Client: What is the target, and where is the site?

Consultant: It is the small subunit of phenylpropionate dioxygenase from leotiomyceta, possibly just one domain. The site spans helices, strands and loops, including the chain's tail. Every structure and verdict here is a prediction of the interface, untested by experiment.

Client: The target sequence is: MAQATSDHELIRNCIARYCIGIDLRDWNTFSNAFLDNVKTWVGNLQTQHALTTQLIELTGDKTAQVTTYGKAIHFGVGKDEGKCVTAWGIYQDKLVKGIFNGQEDWRIAERKVTNQAPFSGDLSLIQI

The starting nanobody is: QVQLVESGGGLVQPGGSLRLSCAASGSSLINALVGWYRQAPGEQRESVASMLNPDNIKYADSVKGRFTISRDNAKNTVALQMNSLKPEDTAVYYCHALYYILLGFAHYWGQGTQVTVSS

Folding the sequences together gives this model.
Amino acid sequence: MAQATSDHELIRNCIARYCIGIDLRDWNTFSNAFLDNVKTWVGNLQTQHALTTQLIELTGDKTAQVTTYGKAIHFGVGKDEGKCVTAWGIYQDKLVKGIFNGQEDWRIAERKVTNQAPFSGDLSLIQI
Amino acid sequence: QVQLVESGGGLVQPGGSLRLSCAASGSSLINALVGWYRQAPGEQRESVASMLNPDNIKYADSVKGRFTISRDNAKNTVALQMNSLKPEDTAVYYCHALYYILLGFAHYWGQGTQVTVSS
């Protein structure tokens, strides 16, 4: 009972580290979301990855699947201040449990991103 | 891994027509921002046409009224119908698709197809 509740909170926090890491450009926090190194995007847009609907399913002693809906809002800076563009995503994650930094925790081993809807907002921010 | 493969380029006389096609594999083009770009020797690559959906289509001023972008979701293709071709349309034409992925917006490009308009 208590262990199952603890796993759900650790998994939720793992997925949050992705969003917080990339939105704040905190690459240590970002890297602690993933099992393996992930290349980061370092563009000049400010971002907010807003997670919504989420289903966490434990699939074994040390494995989980998570489906998360997310809005990735991108804000223009400088000459583009005031413009924004939003991507509408579904993240399907496979997570694994292990010992990380001396603590039992979870990491994203695999993520599939589906673009659920057309982009909203000012497409000039993302067009070449 | 998305791959884009263009076809339909070639040599055509002024006033003629060509239809370019781009086949995508590895992911569906639905909900992607798709388009065509071109690059003539010594020039920068320029947007020719882009399409998010039927209500969000953009053309370069130089091709407006002559070129038509379209998409076939069942075949996972995007096409560019080019009519009333002029010598200044001579360029390598590139298919483009823009997706949102793990690390943000990702741009995918085809290898290009040559269009030459000359007598």

How do they meet?

Consultant: Numbering runs sequentially along each chain, without an antibody scheme. The binder's CDR3 reaches target residues including Tyr18, Phe30, His74 and Ile126, while CDR1 and CDR2 meet the stretch from Asn115 to Gln127. Each mutation is made on the running best and compared with it.

Client: The opening round is His107Ser, in CDR3. What happens?

Consultant: It is predicted to be harmless, though no gain, so histidine stays. Histidine hydrogen-bonds to the backbone of target Ile126 and touches Ile128. Serine keeps no steady contact, suggesting those interactions are dispensable.

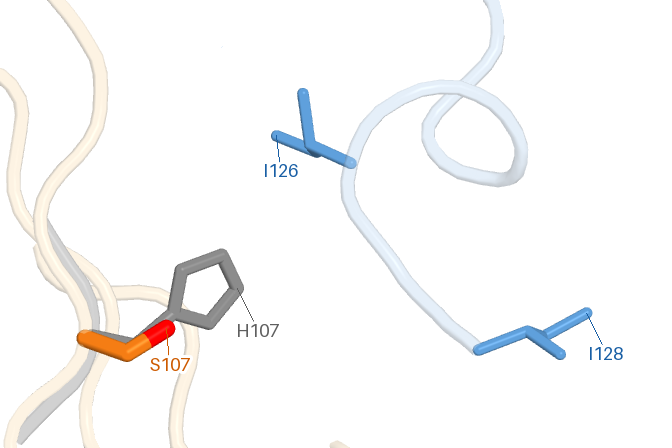
His107Ser beside target Ile126 and Ile128, with the old side chain gray, the new orange and target residues blue. Throughout, dashed lines are the polar contacts of just the one model drawn; the text goes by what most predictions agree on, which may be fewer bonds.

Client: And Leu98Arg, also in CDR3?

Consultant: The modelled interface deteriorates sharply. Leucine rests against target Ile126, whereas the arginine variant cannot be placed reliably. This greasy spot probably accommodates a long, charged side chain poorly.

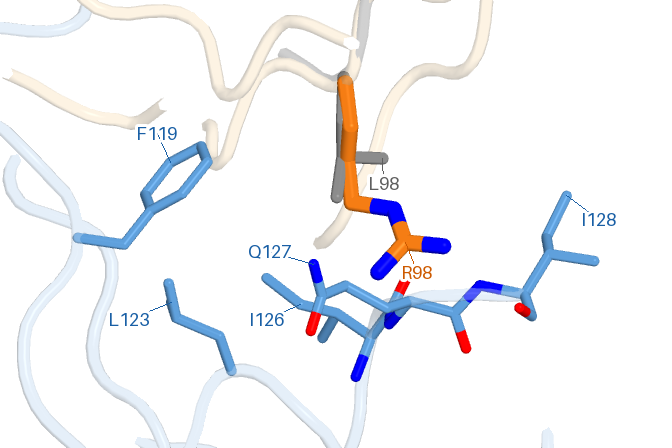
Leu98Arg, laid onto the earlier pose, near target Phe119, Ile126 and Ile128.

Client: What about Leu33Arg, in CDR1?

Consultant: It comes out far behind in the prediction. Leucine lies against target Phe119 and Gln127; with arginine, no convincing arrangement emerges. Crowding or burial of the charge may be responsible.

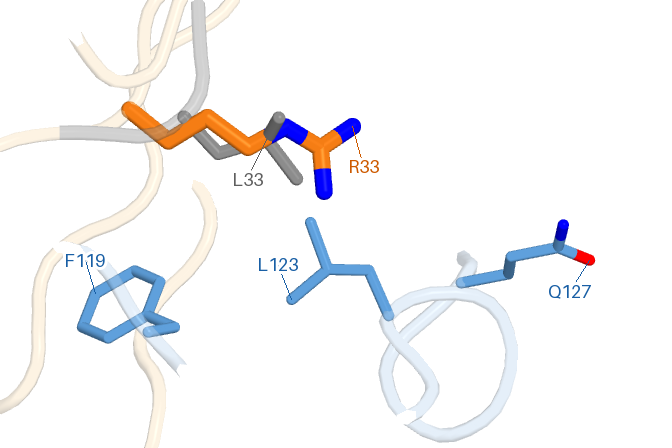
Leu33Arg with target Phe119, Leu123 and Gln127.

Client: How does Leu103Pro fare in CDR3?

Consultant: It is predicted to be harmless, but is not adopted. Proline retains leucine's contacts with target Phe30, Val38, Lys39 and Thr40, adding a backbone hydrogen bond with Trp41. Binder Leu102 and His107 each lose a hydrogen bond, so gains and losses may cancel.

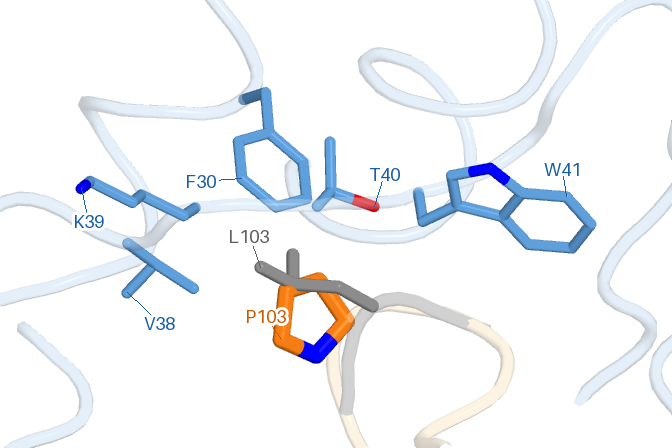
Leu103Pro among target Phe30, Val38, Lys39, Thr40 and Trp41.

Client: And Leu52Arg, in CDR2?

Consultant: The prediction puts it far behind. Leucine nestles against target Pro118, Phe119 and Leu123, while the arginine variant has no dependable placement. That nonpolar patch seems ill suited to a charge.

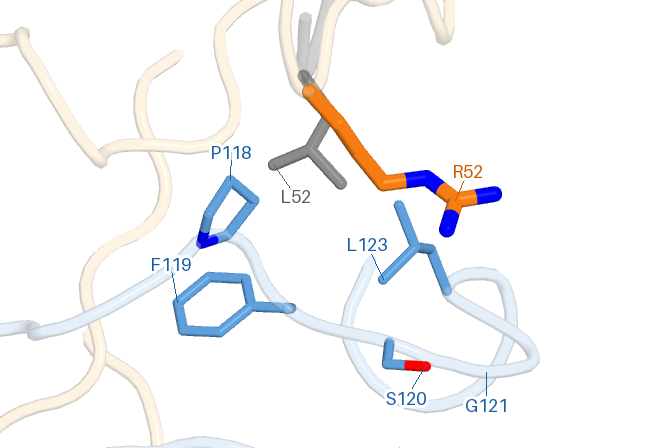
Leu52Arg near target Pro118, Phe119 and Leu123.

Client: What does Asn56Arg do in the same loop?

Consultant: The modelled interface improves, making this the running best. Asparagine only grazes target Leu123. Arginine lies along it and hydrogen-bonds to the backbone of Gly121, probably thanks to its longer reach. Binder His107 loses its hydrogen bond, apparently an affordable cost.

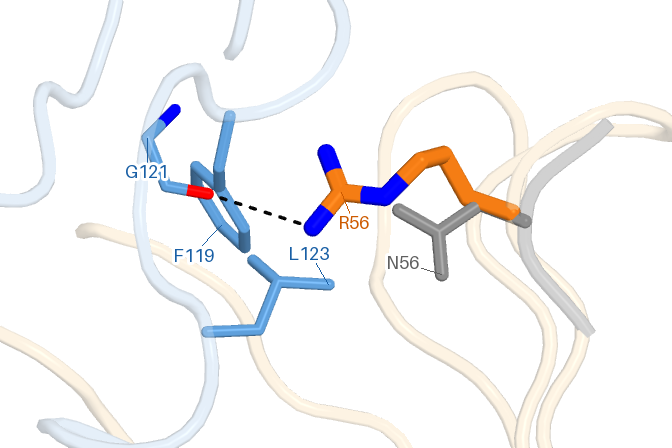
Asn56Arg with target Phe119, Gly121 and Leu123.

Client: With Arg56 in place, how about Tyr100Thr in CDR3?

Consultant: It is predicted to be very harmful. Tyrosine hydrogen-bonds to target His49, contacts Ala72, His74 and Ala87, and bonds through its backbone to Asn115. Threonine leaves the complex uncertain, presumably being too short to replace the ring and its distant hydroxyl.

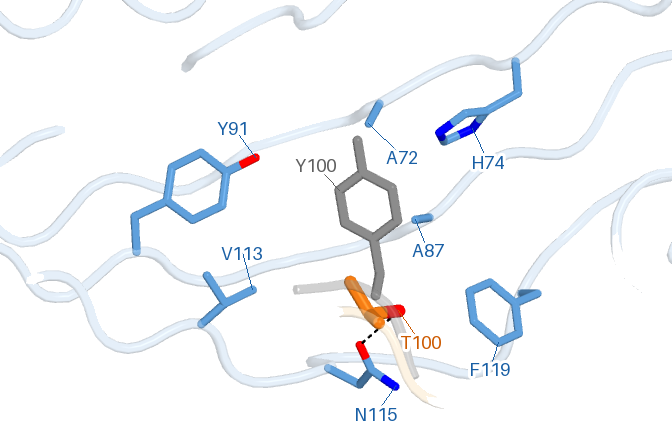
Tyr100Thr near target Ala72, His74, Ala87 and Asn115.

Client: And Phe105Leu, further along CDR3?

Consultant: The modelled interface deteriorates badly. Phenylalanine touches target His74, Ala87, Phe119 and Ile126; leucine misses Ala87. Binder Tyr100 also trades His74 for target Tyr91 and Val113. The phenyl ring may both fill this space and position its neighbour.

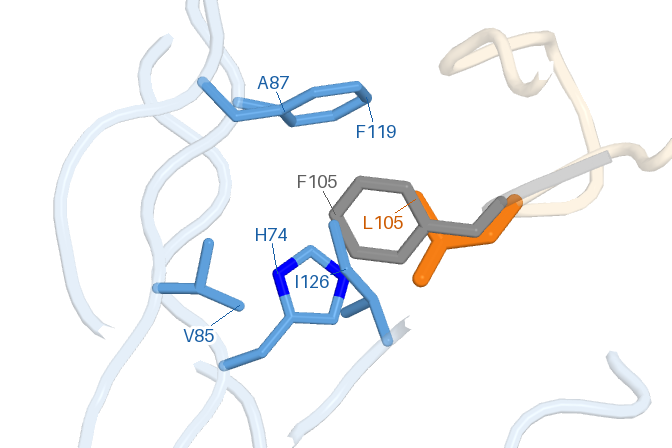
Phe105Leu among target His74, Ala87, Phe119 and Ile126.

Client: What about Phe105Tyr?

Consultant: It comes out far behind in the prediction. Phenylalanine's contacts give way to an unreliable placement. Tyrosine adds only a hydroxyl, so the space appears to tolerate little extra length or polarity.

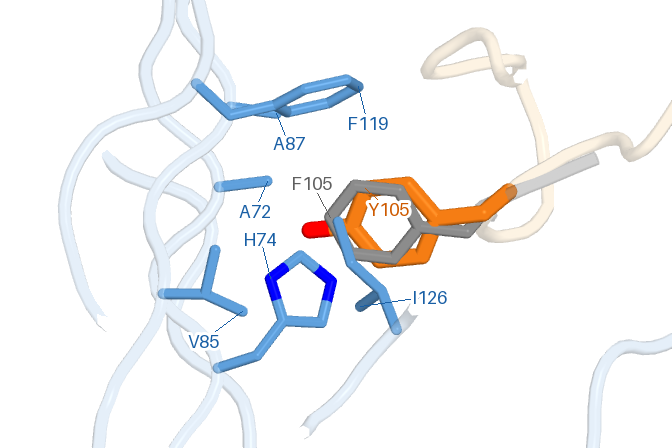
Phe105Tyr near target His74, Ala87, Phe119 and Ile126.

Client: And Tyr100Met?

Consultant: That mutation is predicted to be strongly harmful. Methionine keeps target Ala87 and the backbone bond to Asn115, but loses Ala72, His74 and the hydrogen bond to His49. Together with threonine, this suggests that neither a hydroxyl nor hydrophobic bulk alone replaces tyrosine.

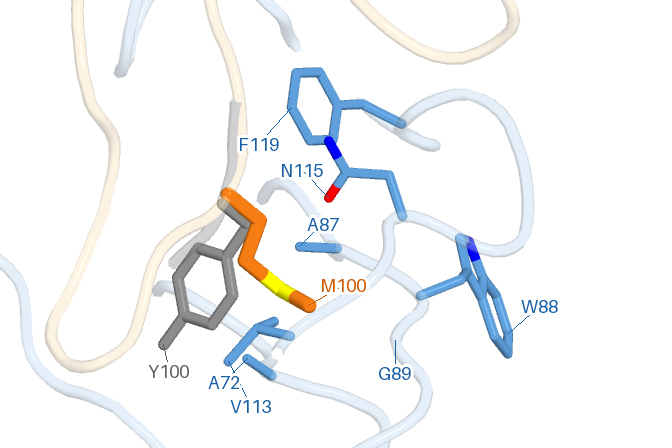
Tyr100Met near target Ala72, Ala87 and Asn115.

Client: How does Asn31Trp do in CDR1?

Consultant: It comes out level in the prediction, and asparagine stays. Asparagine hydrogen-bonds to the backbone of target Asn115 and Gln116. Tryptophan gives up those bonds but covers Asn115 through Pro118, while binder His107 regains its hydrogen bond. The exchanges seem to balance.

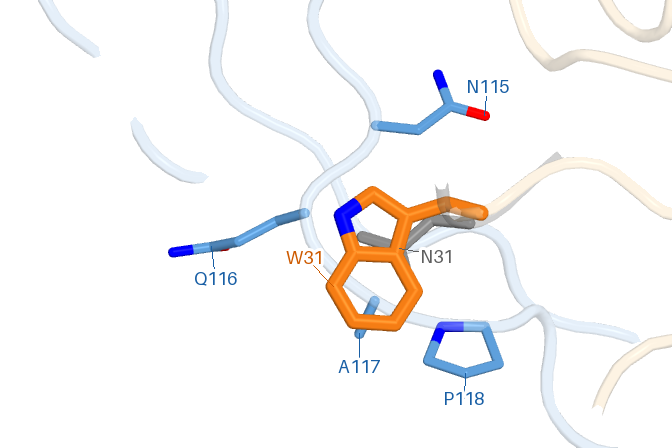
Asn31Trp along target Asn115, Gln116, Ala117 and Pro118.

Client: What about His107Leu?

Consultant: The modelled interface deteriorates markedly. Leucine touches target Ile128 as histidine does, but binder Leu33 and Ser50 lose target Gln127, and binder Leu98 loses Phe119. Since serine is tolerated, the trouble may be leucine rearranging the target's tail.

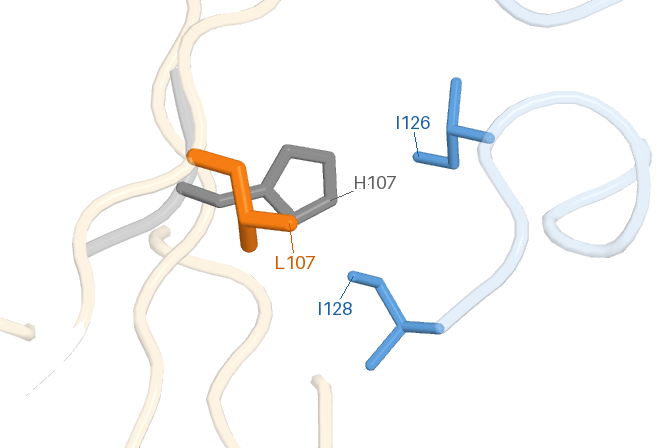
His107Leu beside target Ile126 and Ile128.

Client: And Leu52Thr?

Consultant: It is predicted to be very harmful. Leucine's contacts with target Pro118, Phe119 and Leu123 give way to an uncertain complex. Smaller, more polar threonine probably covers that patch poorly.

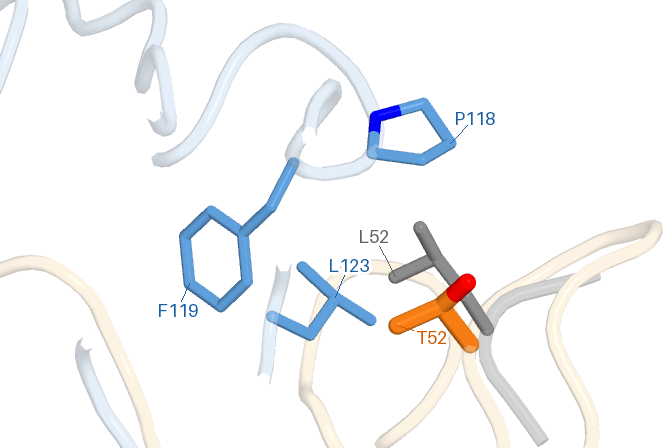
Leu52Thr with target Pro118, Phe119 and Leu123.

Client: What happens with Leu52Gly?

Consultant: It comes out behind in the prediction. Glycine holds none of leucine's contacts, although binder Leu33 picks up target Leu123. That might soften the loss, but the contacts don't fully explain why glycine costs less than threonine.

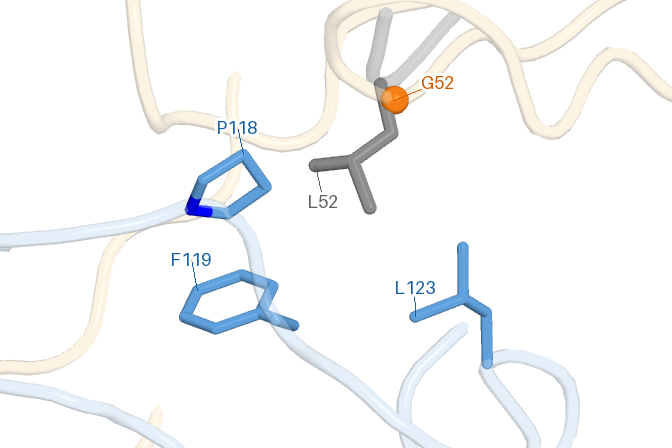
Leu52Gly with target Pro118, Phe119 and Leu123.

Client: How about Leu102Val, in CDR3?

Consultant: It is predicted to be helpful and joins the running best. Valine keeps the backbone hydrogen bond to target Tyr18 and contact with Tyr18 and Phe34, exchanging Val38 for Arg111. Binder Leu103 gains a backbone hydrogen bond with target Val42, so the shorter side chain may let the loop settle better.

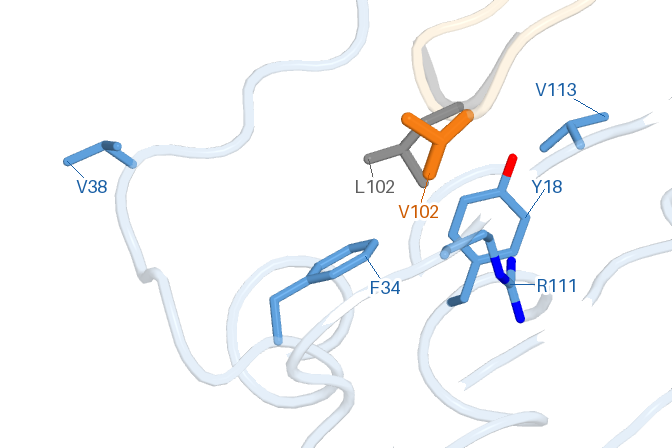
Leu102Val among target Tyr18, Phe34, Val38 and Arg111.

Client: And Tyr99Lys, in that loop too?

Consultant: The modelled interface deteriorates. Both side chains merely brush target Asn115 and Phe119. However, binder Val102 loses its packing against target Tyr18, and binder Leu103 its new bond, although His107 recovers one. Tyrosine may help by supporting the loop's shape.

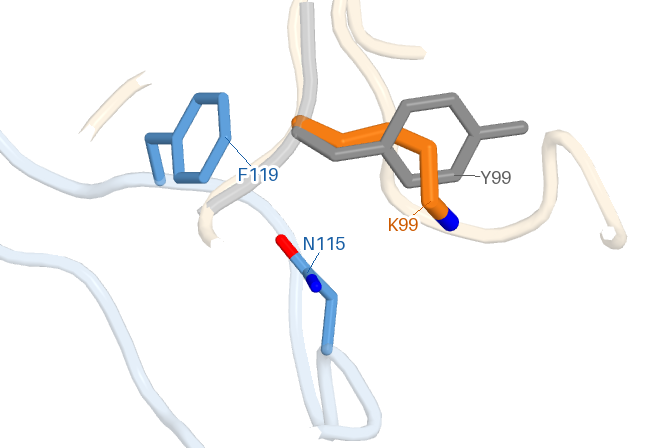
Tyr99Lys near target Asn115 and Phe119.

Client: What does Arg56Phe do?

Consultant: It falls behind in the prediction. Phenylalanine loses the hydrogen bond to target Gly121 and steady contact with Leu123. Considering asparagine too, this position seems to need both reach and a hydrogen-bond donor.

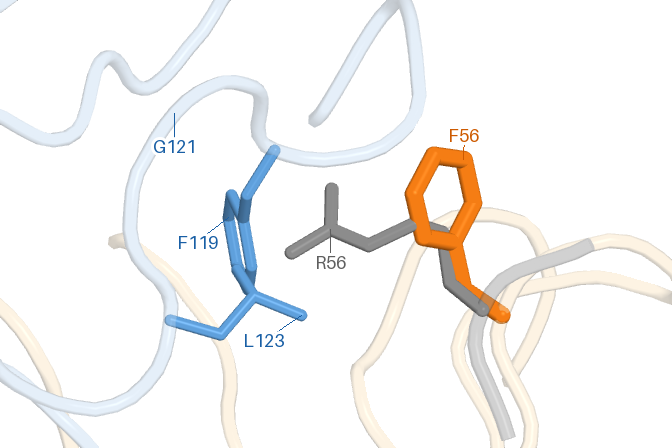
Arg56Phe with target Phe119, Gly121 and Leu123.

Client: And Ile101Asp, in CDR3?

Consultant: It comes out ahead in the prediction and is kept. Both residues only skim target Tyr18 and Val113, and binder Val102 loses its packing against Tyr18. The contacts don't explain the gain.

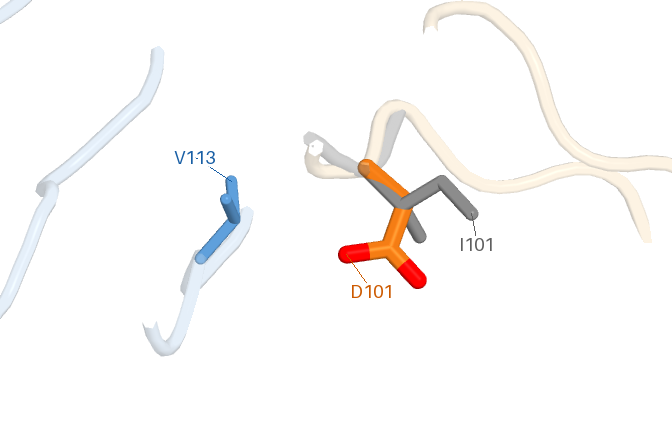
Ile101Asp beside target Val113.

Client: Which design is best overall?

Consultant: Asn56Arg+Ile101Asp+Leu102Val, which comes out far ahead of the start, with a confidently predicted interface.

Its sequence is: QVQLVESGGGLVQPGGSLRLSCAASGSSLINALVGWYRQAPGEQRESVASMLNPDRIKYADSVKGRFTISRDNAKNTVALQMNSLKPEDTAVYYCHALYYDVLGFAHYWGQGTQVTVSS

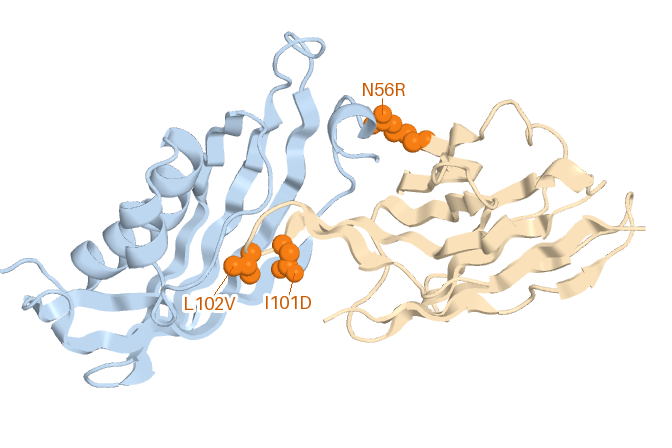
The final complex, target pale blue and binder pale orange, with side chains differing from the start as orange spheres.

Client: So what does this target want from a binder?

Consultant: The predictions favor two aromatic anchors in CDR3: Tyr100, whose ring and hydroxyl suit target His74 and His49, and Phe105, whose plain ring fits among His74, Ala87, Phe119 and Ile126. They favor binder leucines at 33, 52 and 98 against the largely nonpolar surface around target Phe119, with Arg56 reaching the Gly121 backbone. Compact Val102, Asp101 and Tyr99 are also preferred, the latter two without much direct contact.

There is some latitude at binder positions 31, 103 and 107, which accept tryptophan, proline and serine respectively. The predictions argue against replacing either anchor, putting arginine in place of those three leucines, shrinking Leu52, or introducing Phe56, Lys99 or Leu107.